# Reading an antibody interface on an Enterococcus glyoxalase-family protein

The surface this antibody covers has three parts: a helix bearing several glutamates, a neighboring strand, and a loop that presents acidic side chains and a tyrosine. It belongs to a glyoxalase/fosfomycin resistance/dioxygenase domain-containing protein from Enterococcus. All structures and outcomes here are predictions from a structural model, plausible but not checked by experiment.

Target sequence: MYQQLTANLMVDSIEETLVFYQEKLSFSLVASVPNDEGYLQFAIVEKDGLHLMFQERRNLIKEYPMLETSATKPGITLFIKVTDFDQLYQSLKSNVTLAADLHETFYGTKEFAILDNSGYVLTFAES

Starting antibody Fv: VH: QVQLQQPGADLVRPGVSVKLSCKASGYTFTEYWMNWVKQRPGQGLEWIGMIDPYNGKARLSQKFKDKATLTVDKSSSTAYMQLSSPTSEDSAVYYCARLDIARRIFDYWGQGTLVTVSA VL: DIVLTQSPASLTVSLGQRATISCRASKSLKHLKNYYLEWYQQKPGQPPKLLIYRASTLASGIPARFSGSGSRTDFTLTINPVEADDVATYYCQQTSKLPLTFGGGTKLEIK

Predicted complex (target, then binder):
Amino acid sequence: MYQQLTANLMVDSIEETLVFYQEKLSFSLVASVPNDEGYLQFAIVEKDGLHLMFQERRNLIKEYPMLETSATKPGITLFIKVTDFDQLYQSLKSNVTLAADLHETFYGTKEFAILDNSGYVLTFAES
Amino acid sequence: QVQLQQPGADLVRPGVSVKLSCKASGYTFTEYWMNWVKQRPGQGLEWIGMIDPYNGKARLSQKFKDKATLTVDKSSSTAYMQLSSPTSEDSAVYYCARLDIARRIFDYWGQGTLVTVSA
Amino acid sequence: DIVLTQSPASLTVSLGQRATISCRASKSLKHLKNYYLEWYQQKPGQPPKLLIYRASTLASGIPARFSGSGSRTDFTLTINPVEADDVATYYCQQTSKLPLTFGGGTKLEIK
């Protein structure tokens, strides 16, 4: 029985990614794994019970060499259902880069999408 | 609001270990690393080390590895630094400072504890 | 260890003048796209207060008359115009590599 699914995103800088997710999306840092100089190799963030993981590109490729790349190239998007959708859209629309502006799906629900600091697309959808 | 509370002063006899405290409030104690900084009277700032309160792992500068021991108490949100075998060279103000891990800055500081090692 | 050399050790200026403080690192402070050099202000009996981080980013609540510049090993704090409240000692710090290190300080006084 599967218990939980959590995305682990390749990023070039966990520090810059934390600034984005903490300031723009109100995530909190839950756990981190630093290298010998205190720069992060891995981090877990949380908001409202939802978790995301970030791993520094070279460290992640060392663990999974099949992911080899010279630069982070986001290959997934994240789909996030939210309550208080209109408030979230108003707070974000002028503070982040939009990947898709507010629109209605053929299901009749509202969505918009943003780009994070690494180019990952996060779609927010009305519950 | 974020506060780091330190006692204002501590009078210490030579050779008698002293344990300095830094009580954190207004934030989640385990989300930020705690640092300690020494400043002798009329002199500059000197980094002693840092501790991750989540797991208790400390990193000390080489100069202080045999002088200082860093610990935390998660239940009271308090960081500690113990000075072993104090001498007159250890008479200083000792600050605790919170590290914002993402920005790598000391964003909040305690008021400092003046340690005086009596001759 | 990375040594930070501040100059001058002390500086006396008139109100309204520009004050310039230098910090030179013994090794580059670059990590990825950032230079990890901070500036702090310290008044007597008080802890240091963050002014600038990552060489040139103004900390929250700090007046725009404070600015930071520089790259790699050579960094500058500029105060323009100097006001009476700026009488203090200024320290640079590097957070690029462990151990974290501070400059020796620059004392700013007003004529």

Numbering is sequential along each chain. Antibody residues are marked HC (heavy chain) or LC (light chain), and unmarked residues belong to the target. Each step mutates the best design so far and is compared with it.

## The third CDR loops and their neighbors

Step 1. Would a variant with HC A102K, LC T95W and LC S96F be preferred over the starting design?

Prediction: No, the starting design binds far better. There, HC Ala102 rests against Glu15 and Leu18 on the helix, LC Thr95 grazes Tyr39, and the backbone of LC Ser96 hydrogen-bonds to Tyr39. The variant cannot be placed reliably on the target, so its contacts are unknown. All three replacements are much larger, which suggests crowding, but none can be singled out.

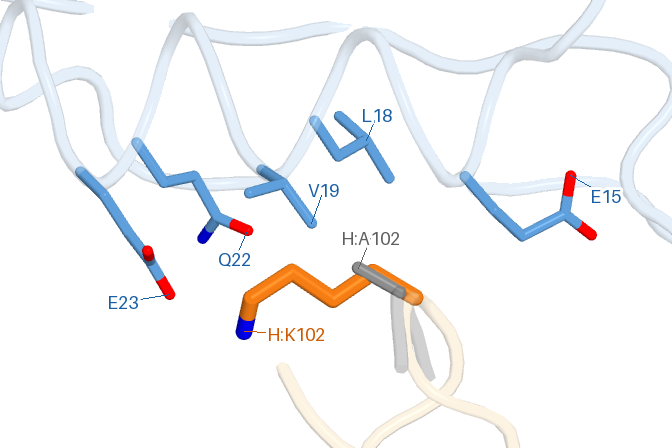
HC A102K beside Glu15, Leu18 and Val19, with the old side chain in gray, the new one in orange and target residues in blue. Throughout, dashed lines are the polar contacts of just the one model drawn; a bond that most other predictions lack is treated as absent in the text.

Step 2. Is a variant with HC Y54V, HC I101V and LC L100Y going to bind the target worse?

Prediction: No, better. HC Ile101 lies against Leu40, whereas the shorter valine only brushes Glu15, Leu18, Leu29 and Leu40. HC position 54 skims Val30 before and after, and neither residue at LC position 100 keeps a steady contact.

Elsewhere, HC Glu31 gains contact with Ser28 and a hydrogen bond to the Leu29 backbone, HC Arg103 settles against Glu23, and HC Trp33 leaves Gly38. Smaller side chains may let the heavy chain sit closer to the strand, though the credit cannot be divided. All three mutations are carried forward.

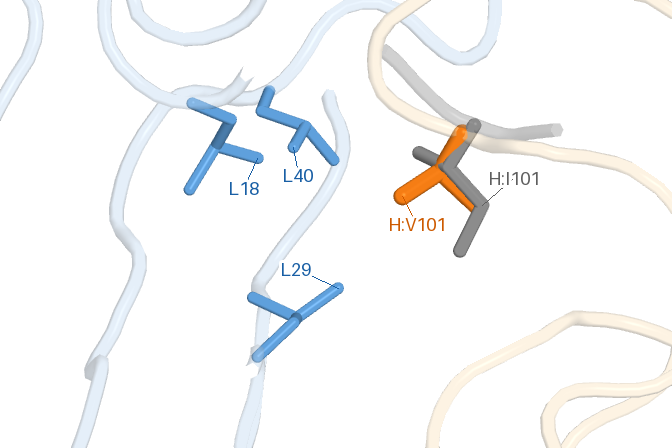
HC I101V with Leu18, Leu29 and Leu40.

Step 3. Where does HC A102I belong: stronger binder, weaker binder, or no change?

Prediction: A much weaker binder. The alanine in CDR-H3 touches Leu18, and isoleucine reaches Glu15 as well. However, HC Glu31 loses its hold on Ser28 and Leu29, including the hydrogen bond. A branched side chain probably acts as a wedge here, gaining local contact while lifting another loop away. Alanine stays.

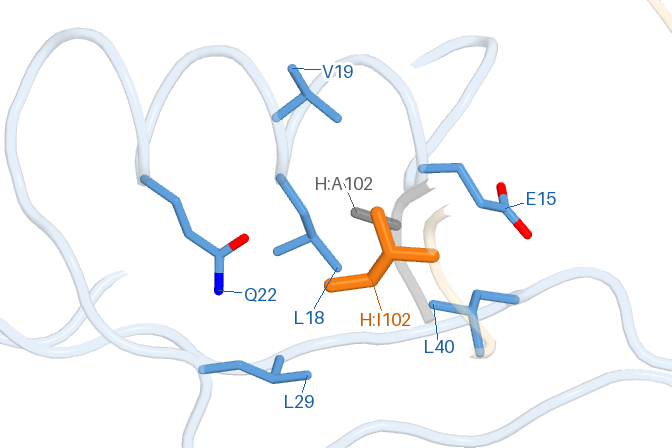
HC A102I with Glu15, Leu18, Val19 and Leu29.

## The first and second CDR loops

Step 4. What are HC E31M, HC W33E and LC T95S together likely to do to binding?

Prediction: Likely diminish it. HC Met31 lies against Leu29 and Val30 but cannot reproduce the glutamate's hydrogen bond to the Leu29 backbone. HC Trp33 covers Pro34, a good match of aromatic face to proline ring, while glutamate there finds no lasting partner. HC Arg59 also slips off Pro34, and LC position 95 remains marginal to Tyr39. Either heavy-chain mutation could account for the loss, and the set is dropped.

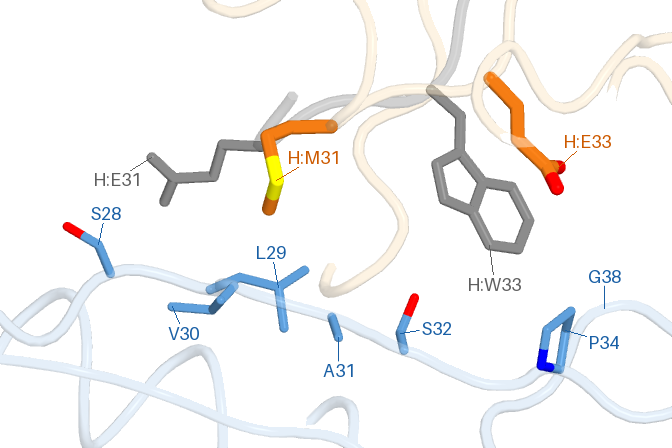
HC E31M and HC W33E with Ser28, Leu29, Val30 and Pro34.

Step 5. Do HC D52N and LC H31R give a better, worse or equivalent binder?

Prediction: A worse binder. HC position 52 still just reaches Ser32, and LC Arg31 lies against Tyr39 as the histidine does. The losses occur elsewhere: HC Arg59 leaves Pro34, HC Arg104 gives up its hydrogen bond to the Glu37 backbone, and LC Leu32 leaves Ser13. Both mutations make the antibody more positive, so complementing this acidic surface in overall charge appears insufficient. Neither is kept.

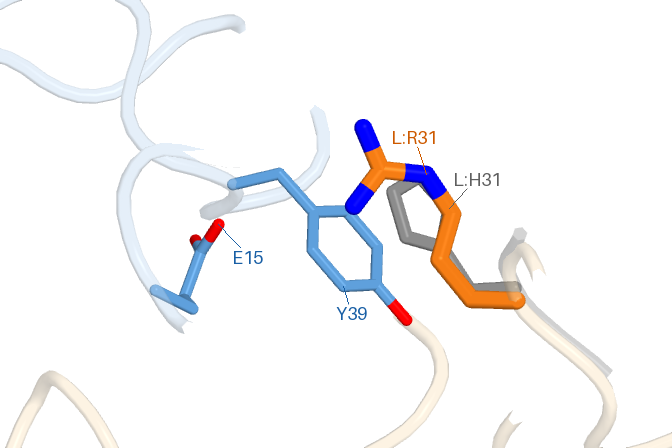
LC H31R with Glu15 and Tyr39.

## The edges of the helix and strand

Step 6. What is the verdict on HC R103Y?

Prediction: Neutral. HC Arg103, in CDR-H3, lies against Val19 and Glu23 and forms a salt bridge with the latter. Tyrosine keeps the Val19 contact and hydrogen-bonds to Glu23. A side chain with a nonpolar body and a hydrogen-bond donor at its tip seems to serve here, charged or not. Arginine remains in the best design so far.

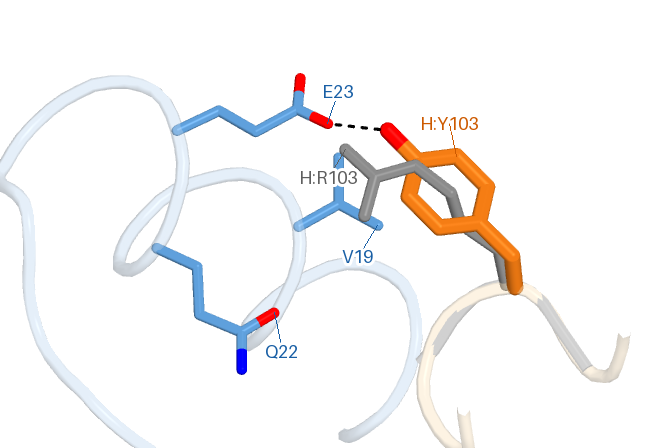
HC R103Y with Val19, Gln22 and Glu23.

Step 7. Would the HC V54L variant be preferred over the best design so far?

Prediction: No; neither binds better. Valine at this CDR-H2 position hardly reaches Val30, while the longer leucine makes contact with Ala31. Meanwhile HC Glu31 loses its contact with Ser28. The small gain and loss along the strand may cancel, and valine stays.

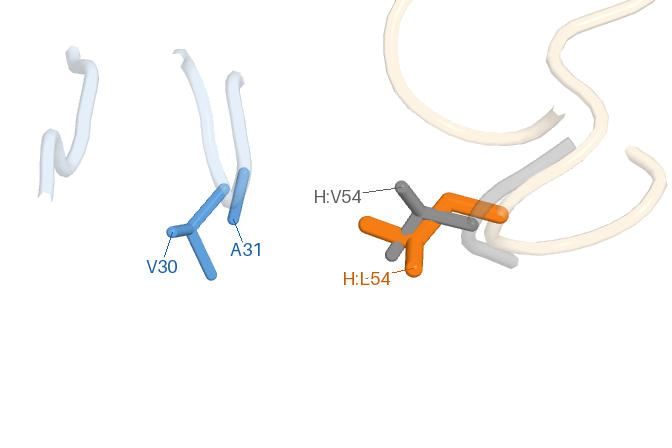
HC V54L with Val30 and Ala31.

Step 8. Is a variant with HC R103Y and LC L32K going to bind worse?

Prediction: No, about equally. HC Tyr103 again trades the Glu23 salt bridge for a hydrogen bond, and lies against both Val19 and Glu23. In CDR-L1, lysine keeps the leucine's contact with Ser13 and adds a hydrogen bond to the Asp12 backbone, but LC Asn34 loses its bond to Glu16. This looks like an even exchange of polar contacts, and the pair is not adopted.

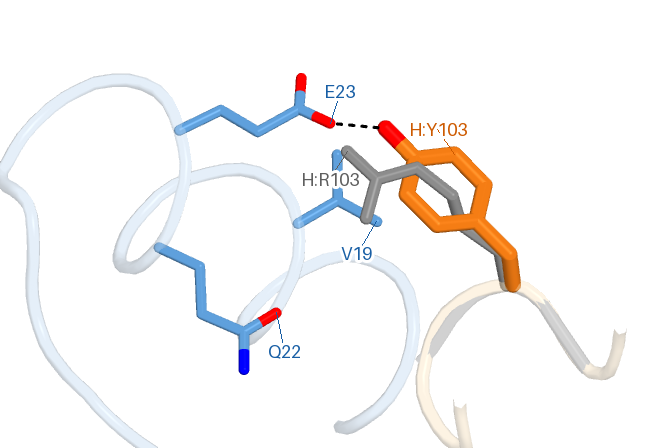
HC R103Y with Val19, Gln22 and Glu23.

## Around the Tyr39 loop

Step 9. Which bin suits LC H31R with LC S96H: stronger, weaker, or no change?

Prediction: No change. LC Arg31 stays against Tyr39 and this time forms a salt bridge with Glu15. LC His96 retains the serine's backbone hydrogen bond to Tyr39, adds another through its side chain, and rests against the tyrosine.

Around them, HC Arg59 bonds to the Pro34 backbone, HC Arg104 meets Glu15, and LC Leu98 pairs backbone to backbone with Glu37. On the other hand, HC Arg103 lies less closely against Glu23 and HC Arg104 loses its bond to the Glu37 backbone. The added contacts bring no net predicted gain, so the pair is set aside.

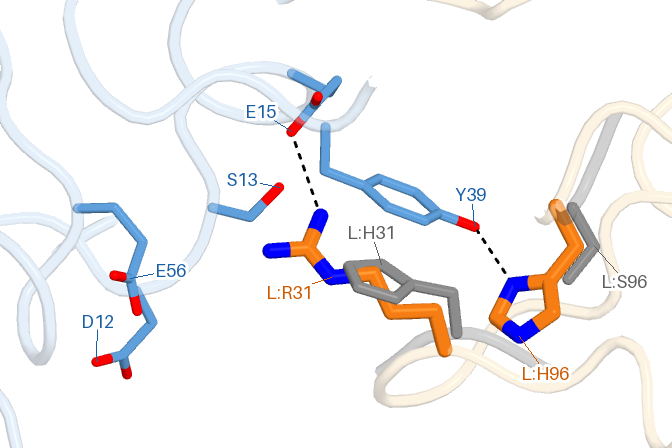
LC H31R and LC S96H with Ser13, Glu15 and Tyr39.

Step 10. What is HC R59Y likely to do to binding?

Prediction: Likely nothing. HC Arg59, in CDR-H2, lies against Pro34 and hydrogen-bonds to the backbones of Asn35 and Asp36. Tyrosine keeps only the proline contact, while LC Leu98 gains contact with Gly38. Those hydrogen bonds may be worth little because water can satisfy an exposed backbone equally well. Arginine is retained.

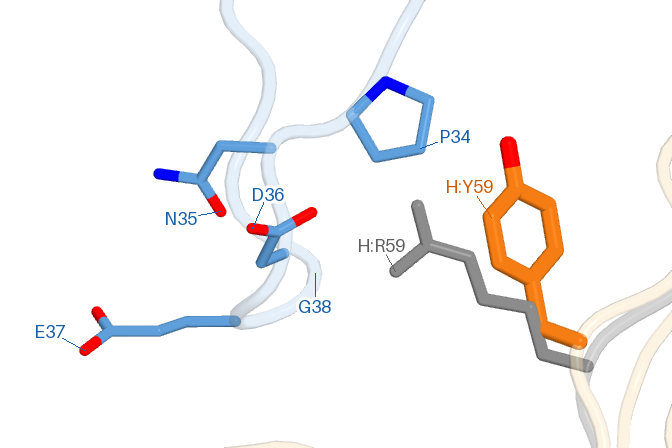
HC R59Y with Pro34, Asn35 and Asp36.

Step 11. Is LC S96M a better, worse or equivalent binder?

Prediction: A worse binder. The backbone hydrogen bond to Tyr39 survives, but methionine adds no side-chain contact of the kind histidine makes. HC Arg104 loses its bond to the Glu37 backbone, and LC Arg54 gains a salt bridge with Glu16. The same bond is lost in step 9 without a net cost, so it is an incomplete explanation. Perhaps extra bulk at this CDR-L3 position is tolerated only when it engages Tyr39. Serine stays.

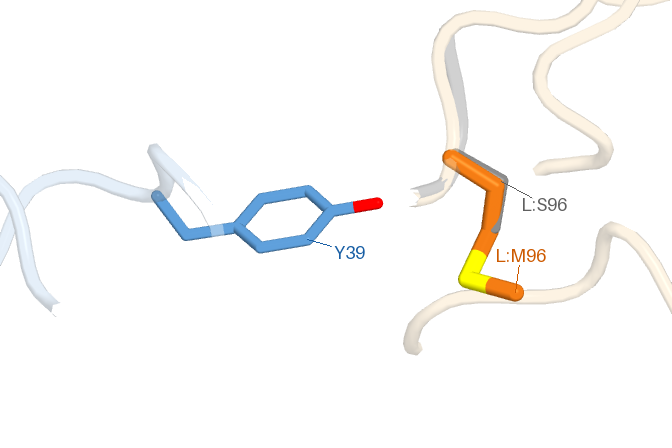
LC S96M with Tyr39.

Step 12. What is the verdict on HC R103Y combined with LC S96H?

Prediction: Beneficial. HC Tyr103 covers Val19 and Glu23, with a hydrogen bond replacing the salt bridge. LC His96 adds side-chain contact and hydrogen bonding with Tyr39 to the existing backbone bond. HC Trp33 now bonds to Ser32, HC Val101 settles against Leu40, and HC Arg59 exchanges its packing against Pro34 for a bond to that residue's backbone. HC Glu31 lies less closely against Leu29, and HC Arg104 loses its Glu37 bond.

HC R103Y is neutral alone, and LC S96H is neutral alongside LC H31R. The two may cooperate, or LC H31R may have masked a benefit; histidine is never tested alone. Both mutations are carried forward.

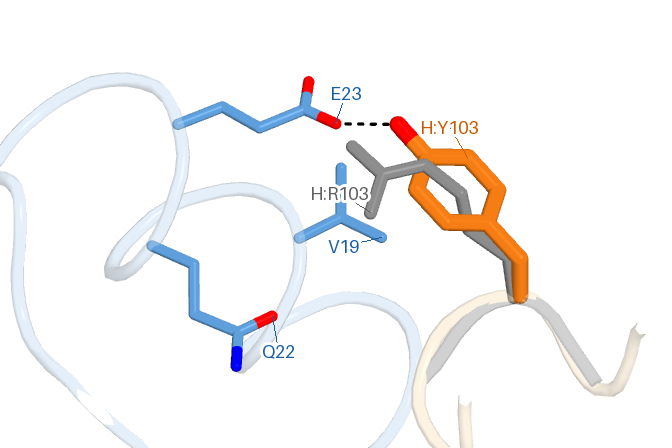
HC R103Y with Val19, Gln22 and Glu23.

## The strand and the loops' supporting residues

Step 13. Would a variant with HC E31D and LC Y100R be preferred over the best design so far?

Prediction: No, the best design so far binds far better. Aspartate is one carbon shorter than glutamate, and HC Asp31 only grazes Leu29, without the hydrogen bond to its backbone. LC Tyr100 lightly touches Gly38, whereas arginine there has no steady target contact.

HC Trp33 loses its bond to Ser32, and LC Leu98 its backbone pairing with Glu37. HC Arg59 regains contact with Pro34 and LC Lys33 forms a salt bridge with Glu16, but these do not compensate. Lost reach and a disturbed CDR-L3 are both plausible causes, and neither mutation is kept.

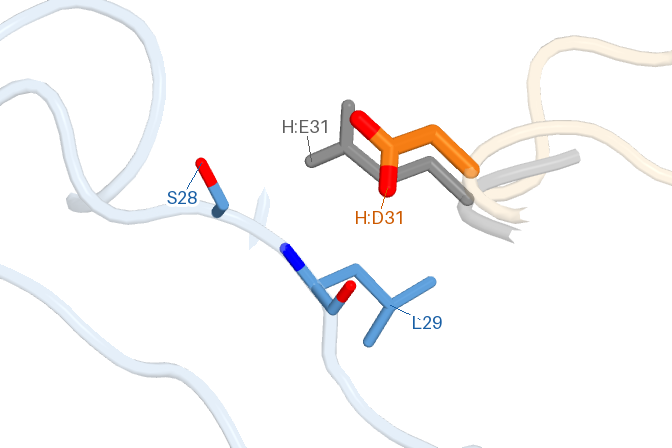
HC E31D with Ser28 and Leu29.

Step 14. Is the HC L99Y variant going to bind worse?

Prediction: No, better. Neither leucine nor tyrosine at this position near the base of CDR-H3 holds a steady contact with the target, so the contacts do not explain the gain. The aromatic ring might support the loop's shape from within the antibody. The mutation is carried forward.

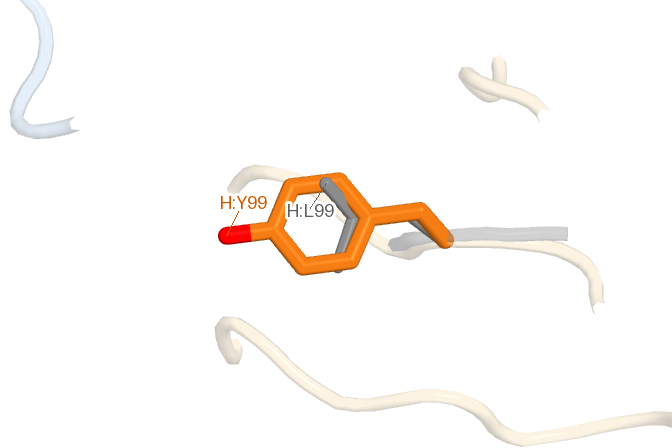
HC L99Y, with no target residue near enough to be drawn.

Step 15. How does LC Y36P sort: stronger binder, weaker binder, or no change?

Prediction: No change. LC Tyr36, in CDR-L1, lies against Tyr39, which proline scarcely reaches. Losing this aromatic contact has no evident cost, possibly because LC His31, LC His96 and HC Arg104 also surround Tyr39. The tyrosine is retained.

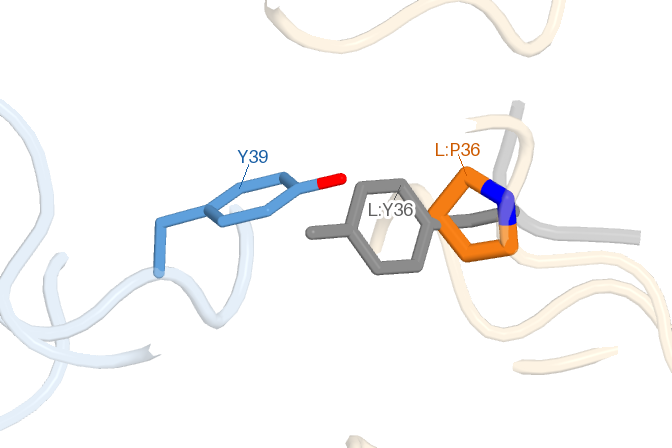
LC Y36P with Tyr39.

## What this surface asks of a binder

The best design overall comes from step 14 and carries HC Y54V, HC L99Y, HC I101V, HC R103Y, LC S96H and LC L100Y. It is predicted to bind far better than the starting antibody, and its interface is modelled with confidence.

Final design: VH: QVQLQQPGADLVRPGVSVKLSCKASGYTFTEYWMNWVKQRPGQGLEWIGMIDPVNGKARLSQKFKDKATLTVDKSSSTAYMQLSSPTSEDSAVYYCARYDVAYRIFDYWGQGTLVTVSA VL: DIVLTQSPASLTVSLGQRATISCRASKSLKHLKNYYLEWYQQKPGQPPKLLIYRASTLASGIPARFSGSGSRTDFTLTINPVEADDVATYYCQQTHKLPYTFGGGTKLEIK

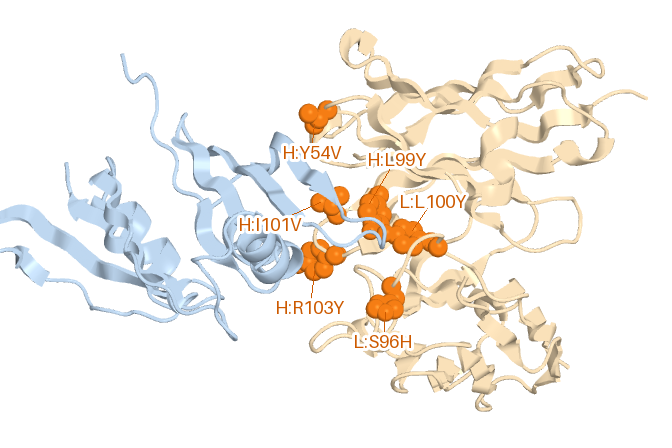
The whole final complex, with the target in pale blue, the antibody in pale orange and the side chains that differ from the start as orange spheres.

On the helix, the predictions favor a small residue at HC position 102, facing Leu18, next to HC Val101 against Leu40. They favor HC Tyr103 across Val19 and Glu23 when it is paired with LC His96. HC Arg104 and LC Asn34 supply polar partners for Glu15 and Glu16.

On the strand, the favored designs keep HC Glu31, long enough to hydrogen-bond to the Leu29 backbone, and HC Trp33, which covers Pro34 and bonds to Ser32. At the loop, they use a polar ring, LC His96, to both touch and bond to Tyr39, while LC Lys97 and the LC Leu98 backbone hold Glu37. Tyrosine at HC position 99 is favored despite making no steady target contact.

The predictions argue against bulk at HC position 102 and methionine at LC position 96. They also caution against replacing HC Glu31, HC Trp33 or LC Tyr100, although that evidence comes from combined mutations. HC Arg59 and LC Tyr36 appear more replaceable. Despite the acidic surface, no step that adds positive charge improves predicted binding, so fit and well-placed hydrogen bonds look like the better guide.